Designing a minibinder against hemerythrin

The target is hemerythrin from Magelona berkeleyi, possibly a single domain of it: MPSYKCPEPYVWDCSFRTFYQQIDEDHKGLFLATFTVAAFPFSKSALKNLNAVMIQHFVNEENIMKRAEYVGFPEHKKIHDEFLAKLAGFSCPVGQGDIDFAKQWLVDHVKNIDFKYKRQL

The starting binder is: MLTENERLYEKYKRRFAELEEEVSEDDDEDGDGDGDEREELISRLRRASRAFDRQFSRLSPREQRRLLALFEAMFEEMAEEYRRIRRR

Modelled complex:
Amino acid sequence: MPSYKCPEPYVWDCSFRTFYQQIDEDHKGLFLATFTVAAFPFSKSALKNLNAVMIQHFVNEENIMKRAEYVGFPEHKKIHDEFLAKLAGFSCPVGQGDIDFAKQWLVDHVKNIDFKYKRQL
Amino acid sequence: MLTENERLYEKYKRRFAELEEEVSEDDDEDGDGDGDEREELISRLRRASRAFDRQFSRLSPREQRRLLALFEAMFEEMAEEYRRIRRR
């Protein structure tokens, strides 16, 4: 799967659009939450928020996939569960390696994995 | 013309700047470890300020509200970190 360049500043832009309004709005929130941890790696509140918005987004997205009977749902959920497990291991101060990983993961996940469900939900 | 979210952002910027100034003005009370911790806190505050300044106007009103909702807790965390450094 290709690796995409992270935007600078780290903000959702139109290249990430899935064209599903709820999902695109959730993704804007994920970029913001990830940026907030990157800007303030010592903040427990920022990290707690990132975990919370990621969990809620994955629940929302998975429910949309299930309702649409998207054939890729089981594999997509596995990717989500693996990332949440990784994210749950982050602790403050969040290291630069973990920050870089989360920033790159989100960009690549949207463009490589989420884009697979375009026109199918 | 400033929106409500922009007004609140400017208020938080002033609060963080005041904390940074307080930390900077307290620099003559230690010789070693506390000085390093204070400099690191100042660096964290400045880095965060620059990052948020670059991003805030690019956010939608909803994104701005979500970020602003975190600022009180983040400020309290930094203020408490400064108080811990002072007690040493």
């Amino acid at each position: 799967m290709p690796s995409y360049k992270c935007p600078e500043p780290y903000v959702w832009d139109c290249s990430f659009r899935t064209f599903y309004q709820q999902i695109d709005e959730d993704h804007k929130g994920l970029f913001l939450a990830t940026f907030t941890v990157a800007a303030f790696p010592f903040s427990k509140s920022a990290l707690k928020n990132l975990n919370a918005v990621m969990i809620q987004h994955f629940v929302n997205e998975e429910n949309i996939m299930k309702r649409a009977e998207y054939v890729g749902f089981p594999e997509h959920k596995k990717i989500h569960d693996e990332f949440l497990a990784k994210l749950a291991g982050f602790s403050c101060p969040v290291g630069q390696g973990d920050i870089d990983f989360a920033k790159q993961w989100l960009v690549d996940h949207v463009k490589n994995i989420d884009f697979k469900y375009k026109r199918q939900l | 013309m400033l929106t409500e979210n922009e007004r609140l952002y400017e208020k938080y910027k002033r609060r963080f700047a005041e904390l940074e100034e307080e930390v900077s003005e307290d620099d003559d009370e230690d010789g070693d470890g506390d000085g390093d911790e204070r400099e690191e806190l100042i660096s964290r505050l400045r880095r965060a300020s620059r990052a948020f300044d670059r991003q805030f106007s690019r956010l939608s009103p909803r994104e701005q509200r979500r970020l602003l909702a975190l600022f009180e807790a983040m400020f309290e965390e930094m203020a408490e970190e400064y108080r811990r450094i002072r007690r040493r």

All structures and outcomes here come from computational predictions judged at the binding interface, not from measurements.

What does E63N do to the starting design? E63, on the binder's third helix, rests against the target's K28. The variant comes out ahead in the prediction and becomes the working design. N63 hydrogen-bonds to the backbone of target E25, and the binder settles differently, with its R44 bonding to the backbone of target A38 and A39. A neutral amide probably suits the neighborhood of the acidic E25 better than another acid.

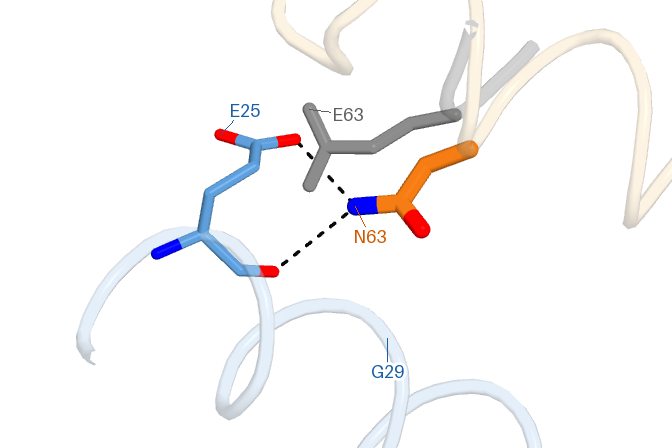
E63N near target E25 and G29, with the old side chain gray, the new one orange and target residues blue. Only one of the repeated predictions is pictured each time, with dashes for its possible hydrogen bonds; the text counts only contacts that most of the models share.

What about L67E together with L70Q? On the third helix, L67 touches the target's L32, while L70 meets its T36, S45 and N49. The prediction puts this pair far behind. E67 still reaches L32, but Q70 keeps only N49. Polar groups probably cover this surface less well than leucines, though neither mutation can be singled out.

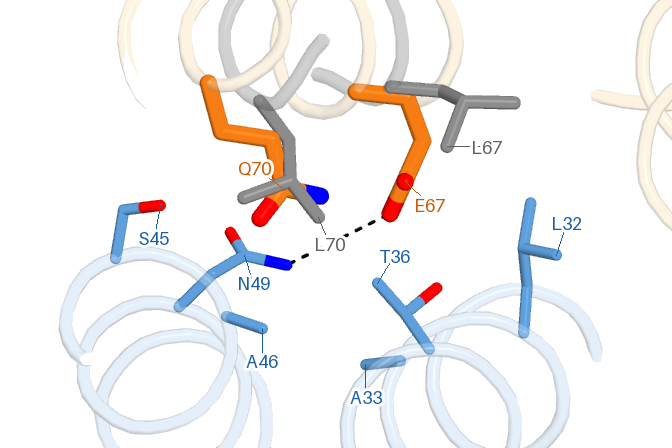
L67E and L70Q with target L32, T36, S45 and N49.

How do R66E and E81W fare together? Along the same helix, R66 lies against target V53 and E81 against target F42. The variant comes out behind. E66 only grazes V53, and W81, despite its size, finds no lasting contact. Either loss could be responsible.

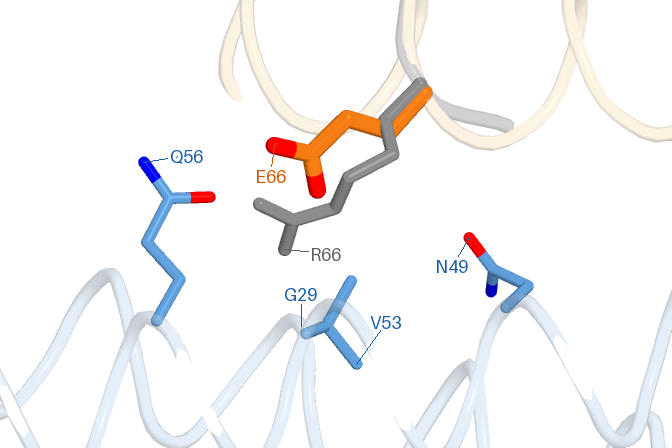
R66E with target N49, V53 and Q56.

What happens with R54I and E81D? R54, on the second helix, only brushes target P9, and E81 touches target F42. The pair lands far behind in the prediction. I54 gains the target's V11 and F35, but D81 has no steady partner, and the binder moves, losing R44's hydrogen bonds. The new hydrophobic contact apparently does not cover those losses.

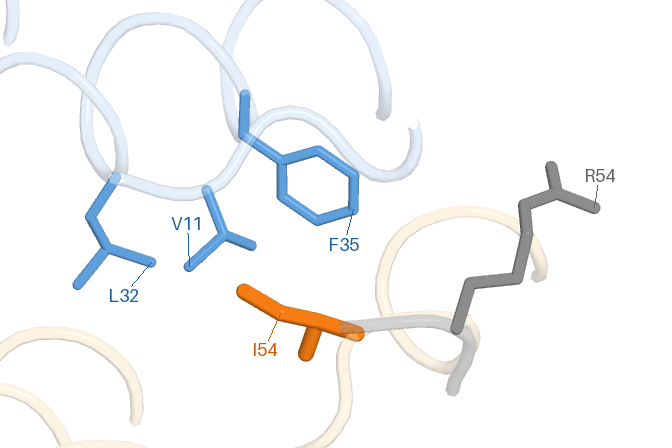
R54I with target V11, L32 and F35.

What is the effect of S60K? S60, in the loop before the third helix, hydrogen-bonds to target E25 through both backbone and side chain. The variant comes out level, and the working design stays as it is. K60 leans on E25 without those bonds, and the attraction of opposite charges may make up the difference.

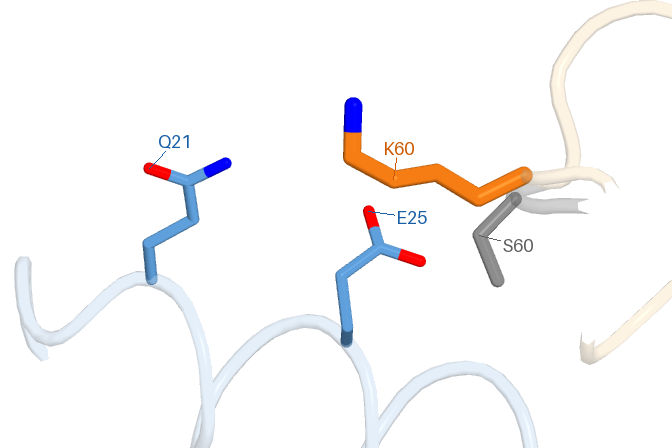
S60K with target Q21 and E25.

And L59H, next door in the loop? L59 makes only light contact with the target's E25 and L32. This mutation falls far behind. H59 sits against L32, but the binder is repositioned and its R44 loses the backbone bonds to target A38 and A39. A polar ring may fit poorly where leucine did, with effects that reach across the interface.

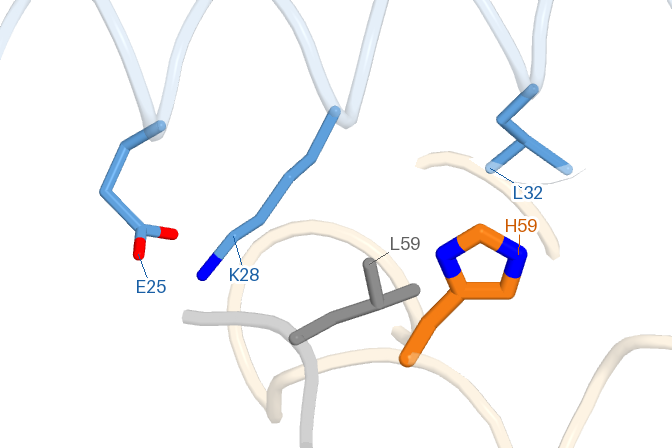
L59H with target E25, K28 and L32.

How does E77N change things? E77, on the third helix, hydrogen-bonds to the target's S43 and S45 and to the backbone of its K44 and S45. The variant comes out far behind, and the binder can no longer be placed reliably. These target residues begin a helix, where exposed backbone NH groups welcome a negative charge, so losing the carboxylate is the likely cause.

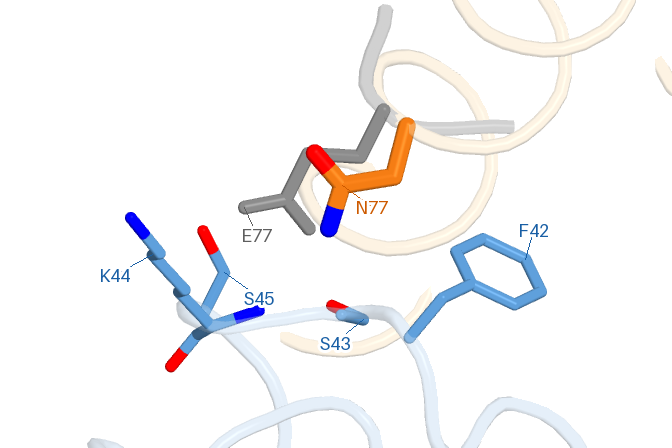
E77N, laid onto the earlier pose, with target S43, K44 and S45.

What if R44L is combined with E77H? R44, on the second helix, bonds to the backbone of target A38 and A39 and touches P41, while E77 holds the target's S43 to S45. Again the prediction is far behind, with no trustworthy binding arrangement. Losing the acid at 77 may be enough to explain this, so it says little about L44.

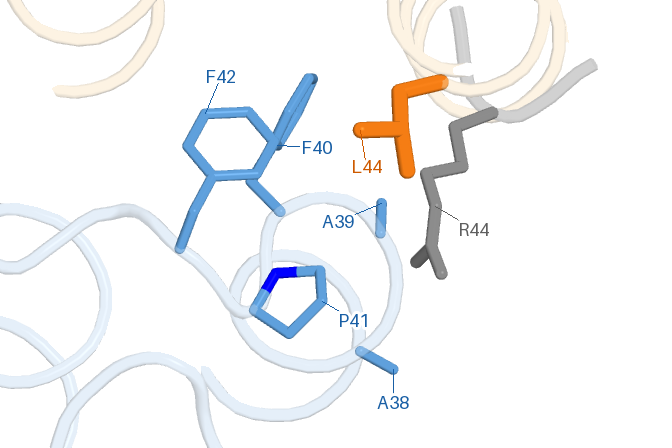
R44L with target A38, A39, F40 and P41.

What does A51M bring? The small A51, on the second helix, touches target F35. The variant comes out ahead and becomes the working design. M51 spreads over the target's F35, A39 and F40, and binder R47 joins it on the last two, although R44 trades its hydrogen bonds for contact with target F42. The flexible methionine seems to fill hydrophobic space that alanine left open.

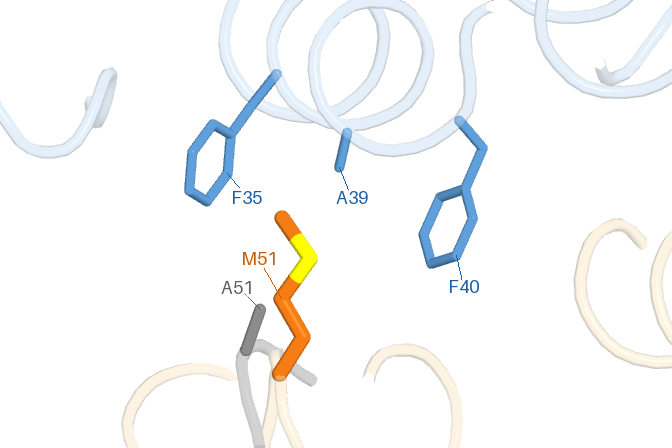
A51M with target F35, A39 and F40.

How does the loop take S60D? In the current model, S60 only skims target E25. The prediction places the variant far behind. D60 makes a backbone hydrogen bond to E25, but also sets its negative charge beside that of the glutamate. Since lysine was tolerated here, repulsion is the likeliest reason.

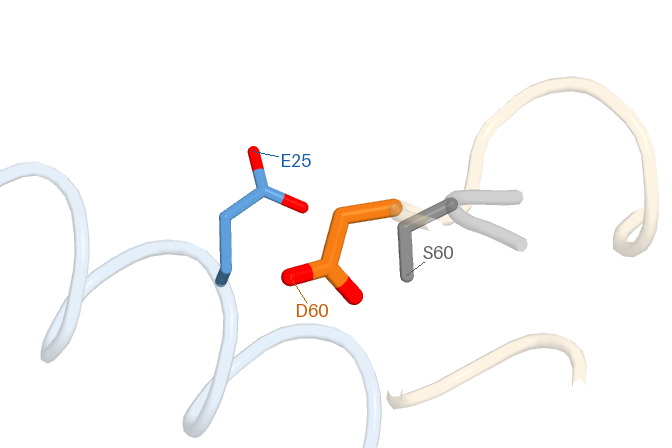
S60D beside target E25.

What follows from F52M? F52, on the second helix, lies across the target's L32, F35 and T36. The mutation comes out behind. M52 keeps F35 and reaches target F40 but lets go of L32 and T36, and binder R47 and M51 lose F40. A narrow chain probably cannot cover the patch as the broad ring does.

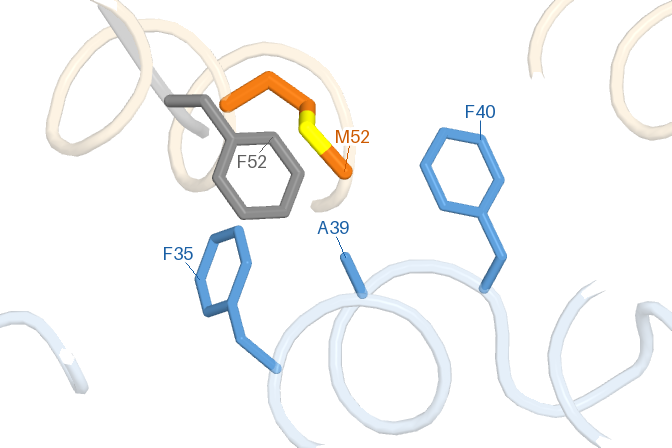
F52M with target F35, A39 and F40.

Where do Q55G and A73L lead? Q55, on the second helix, touches target V11, and A73, on the third, is just within reach of target S45. Together they finish far behind. L73 meets S45, but G55 all but loses V11, and binder R47 and M51 come away from target F40. Glycine removes a side chain and tends to loosen helices, which makes it the likelier cause, though the pair cannot settle that.

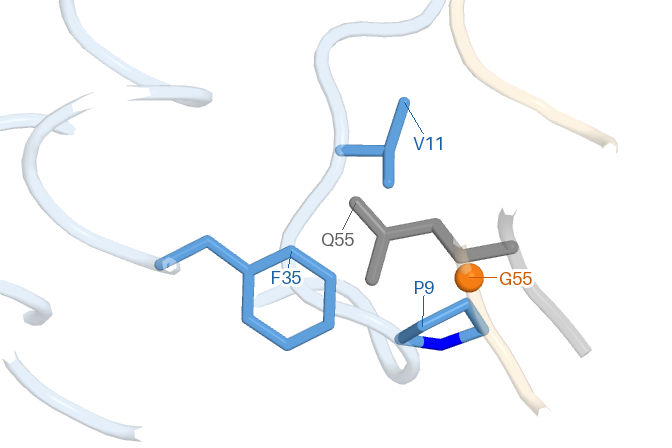
Q55G with target P9, V11 and F35.

What about Q55L alone? It replaces the same glutamine that rests on target V11. This variant also comes out far behind in the prediction. L55 touches target F35 instead, while binder F52 loses target L32 and binder R66 loses target V53 and Q56. Glutamine's reach or polar tip may matter here, but the contacts do not show which.

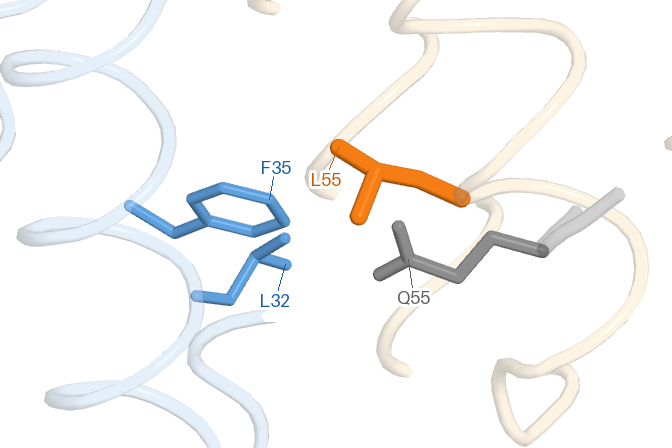
Q55L with target L32 and F35.

How do R44L and N63F work as a pair? R44 now touches target F42, and N63 lightly contacts the target's E25, K28, G29 and L32. The result is far behind the working design. L44 moves to target A39, F63 lies on target D26, G29 and V53, and binder R47 and M51 lose A39. Both mutations remove hydrogen-bonding groups, and the ring may crowd a partly polar site, but their shares are unknown.

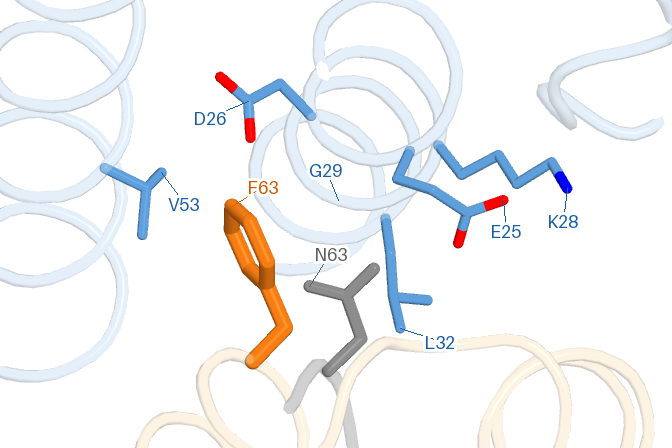
N63F with target E25, D26, G29 and V53.

What does L67S do? At this stage L67 has only a glancing contact with target L32. The variant comes out behind. S67 grazes L32 too, but binder F52 loses it and binder L70 loses target A46. As in the pair containing L67E, a polar replacement may weaken the hydrophobic cluster around L32.

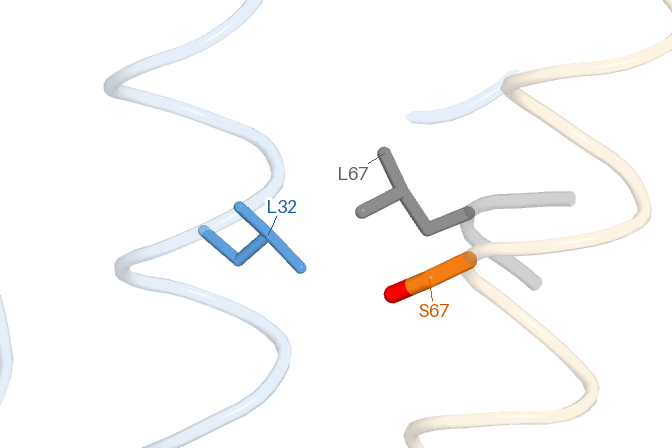
L67S near target L32.

What happens when S49M joins E77D? S49, on the second helix, has no regular target partner, while E77 bonds to the target's S43 to S45. The prediction puts this variant ahead, and both mutations enter the working design. D77 keeps the same hydrogen bonds, and M49 stays off the target. Binder L41 gains target F42, and R44 recovers its bonds to target A38 and A39. The shorter acid may draw the proteins closer, though M49 could help indirectly. The contrast with asparagine, which is similar in size to aspartate, points to charge as the key at 77.

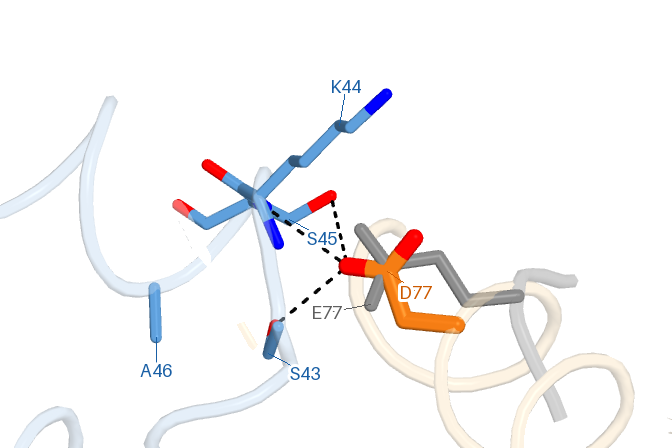
E77D with target S43, K44 and S45.

How does F52L compare? F52 here contacts the target's L32 and F35. Leucine comes out behind. L52 holds only F35, and binder M74 loses target T36. Like methionine, it fails to reach L32, suggesting that the site needs the ring's breadth as well as its hydrophobicity.

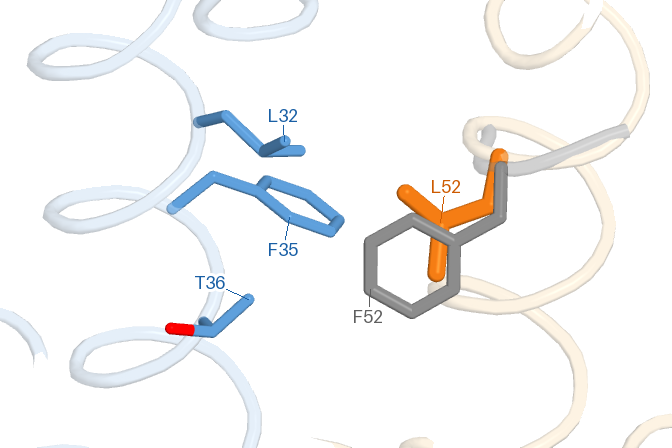
F52L with target L32, F35 and T36.

What is the effect of A48G? A48, on the second helix, nestles against the target's F35 and F40. The variant ends up far behind in the prediction. G48 hardly meets target A39 and F40, binder L45 loses F40, and R44's backbone bonds disappear. Despite new contacts nearby, the methyl group seems important for both a snug fit and a steady helix.

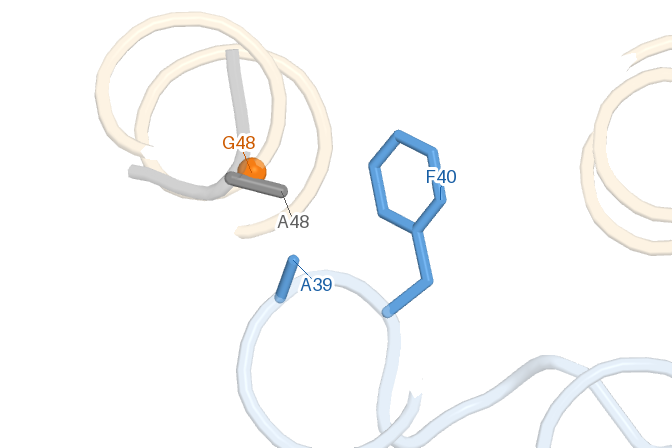
A48G with target A39 and F40.

And A73L by itself? A73 hydrogen-bonds to target S45 through its backbone. The variant comes out about even and is not kept. L73 only brushes S45, so the extra bulk seems to add little. This also suggests that Q55G caused the earlier pair's setback, although the working design has since changed.

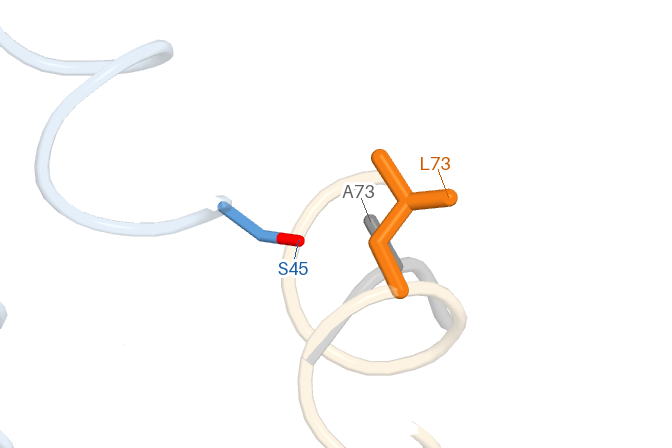
A73L near target S45.

The best design overall carries S49M, A51M, E63N and E77D. It comes out far ahead of the start, with a confidently predicted interface: MLTENERLYEKYKRRFAELEEEVSEDDDEDGDGDGDEREELISRLRRAMRMFDRQFSRLSPRNQRRLLALFEAMFEDMAEEYRRIRRR

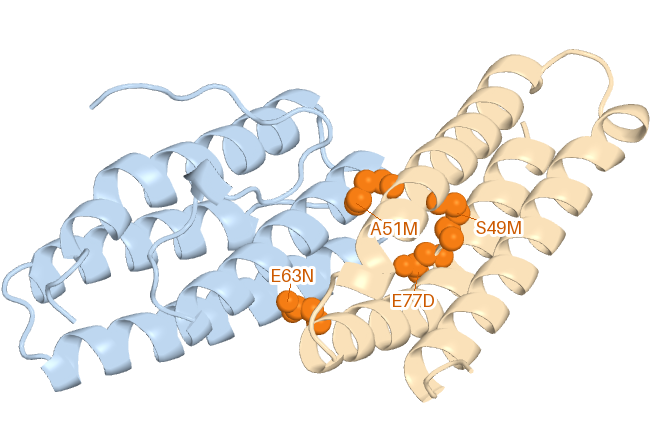
The final complex, with the target pale blue, the binder pale orange and the mutated side chains as orange spheres.

What, then, does this target want from a binder? The predictions favor hydrophobic cover over its L32, F35 and F40: alanine at binder position 48, methionine at 51, phenylalanine at 52, and leucine at 59 and 67. Binder L70, M74 and M78 extend that cover toward target T36 and F42, though none was tested alone.

They also favor an acid at binder position 77, facing the target's S43 to S45, asparagine at 63 near the backbone of target E25, and glutamine at 55 against target V11. Binder R44, R66 and E81 seem worth keeping, although they were changed only in pairs. Lysine at 60 and leucine at 73 are tolerated without gain. The predictions argue against removing the charge at 77, placing an acid at 60 beside target E25, putting glycine into the second helix, and making the hydrophobic contact residues smaller or more polar.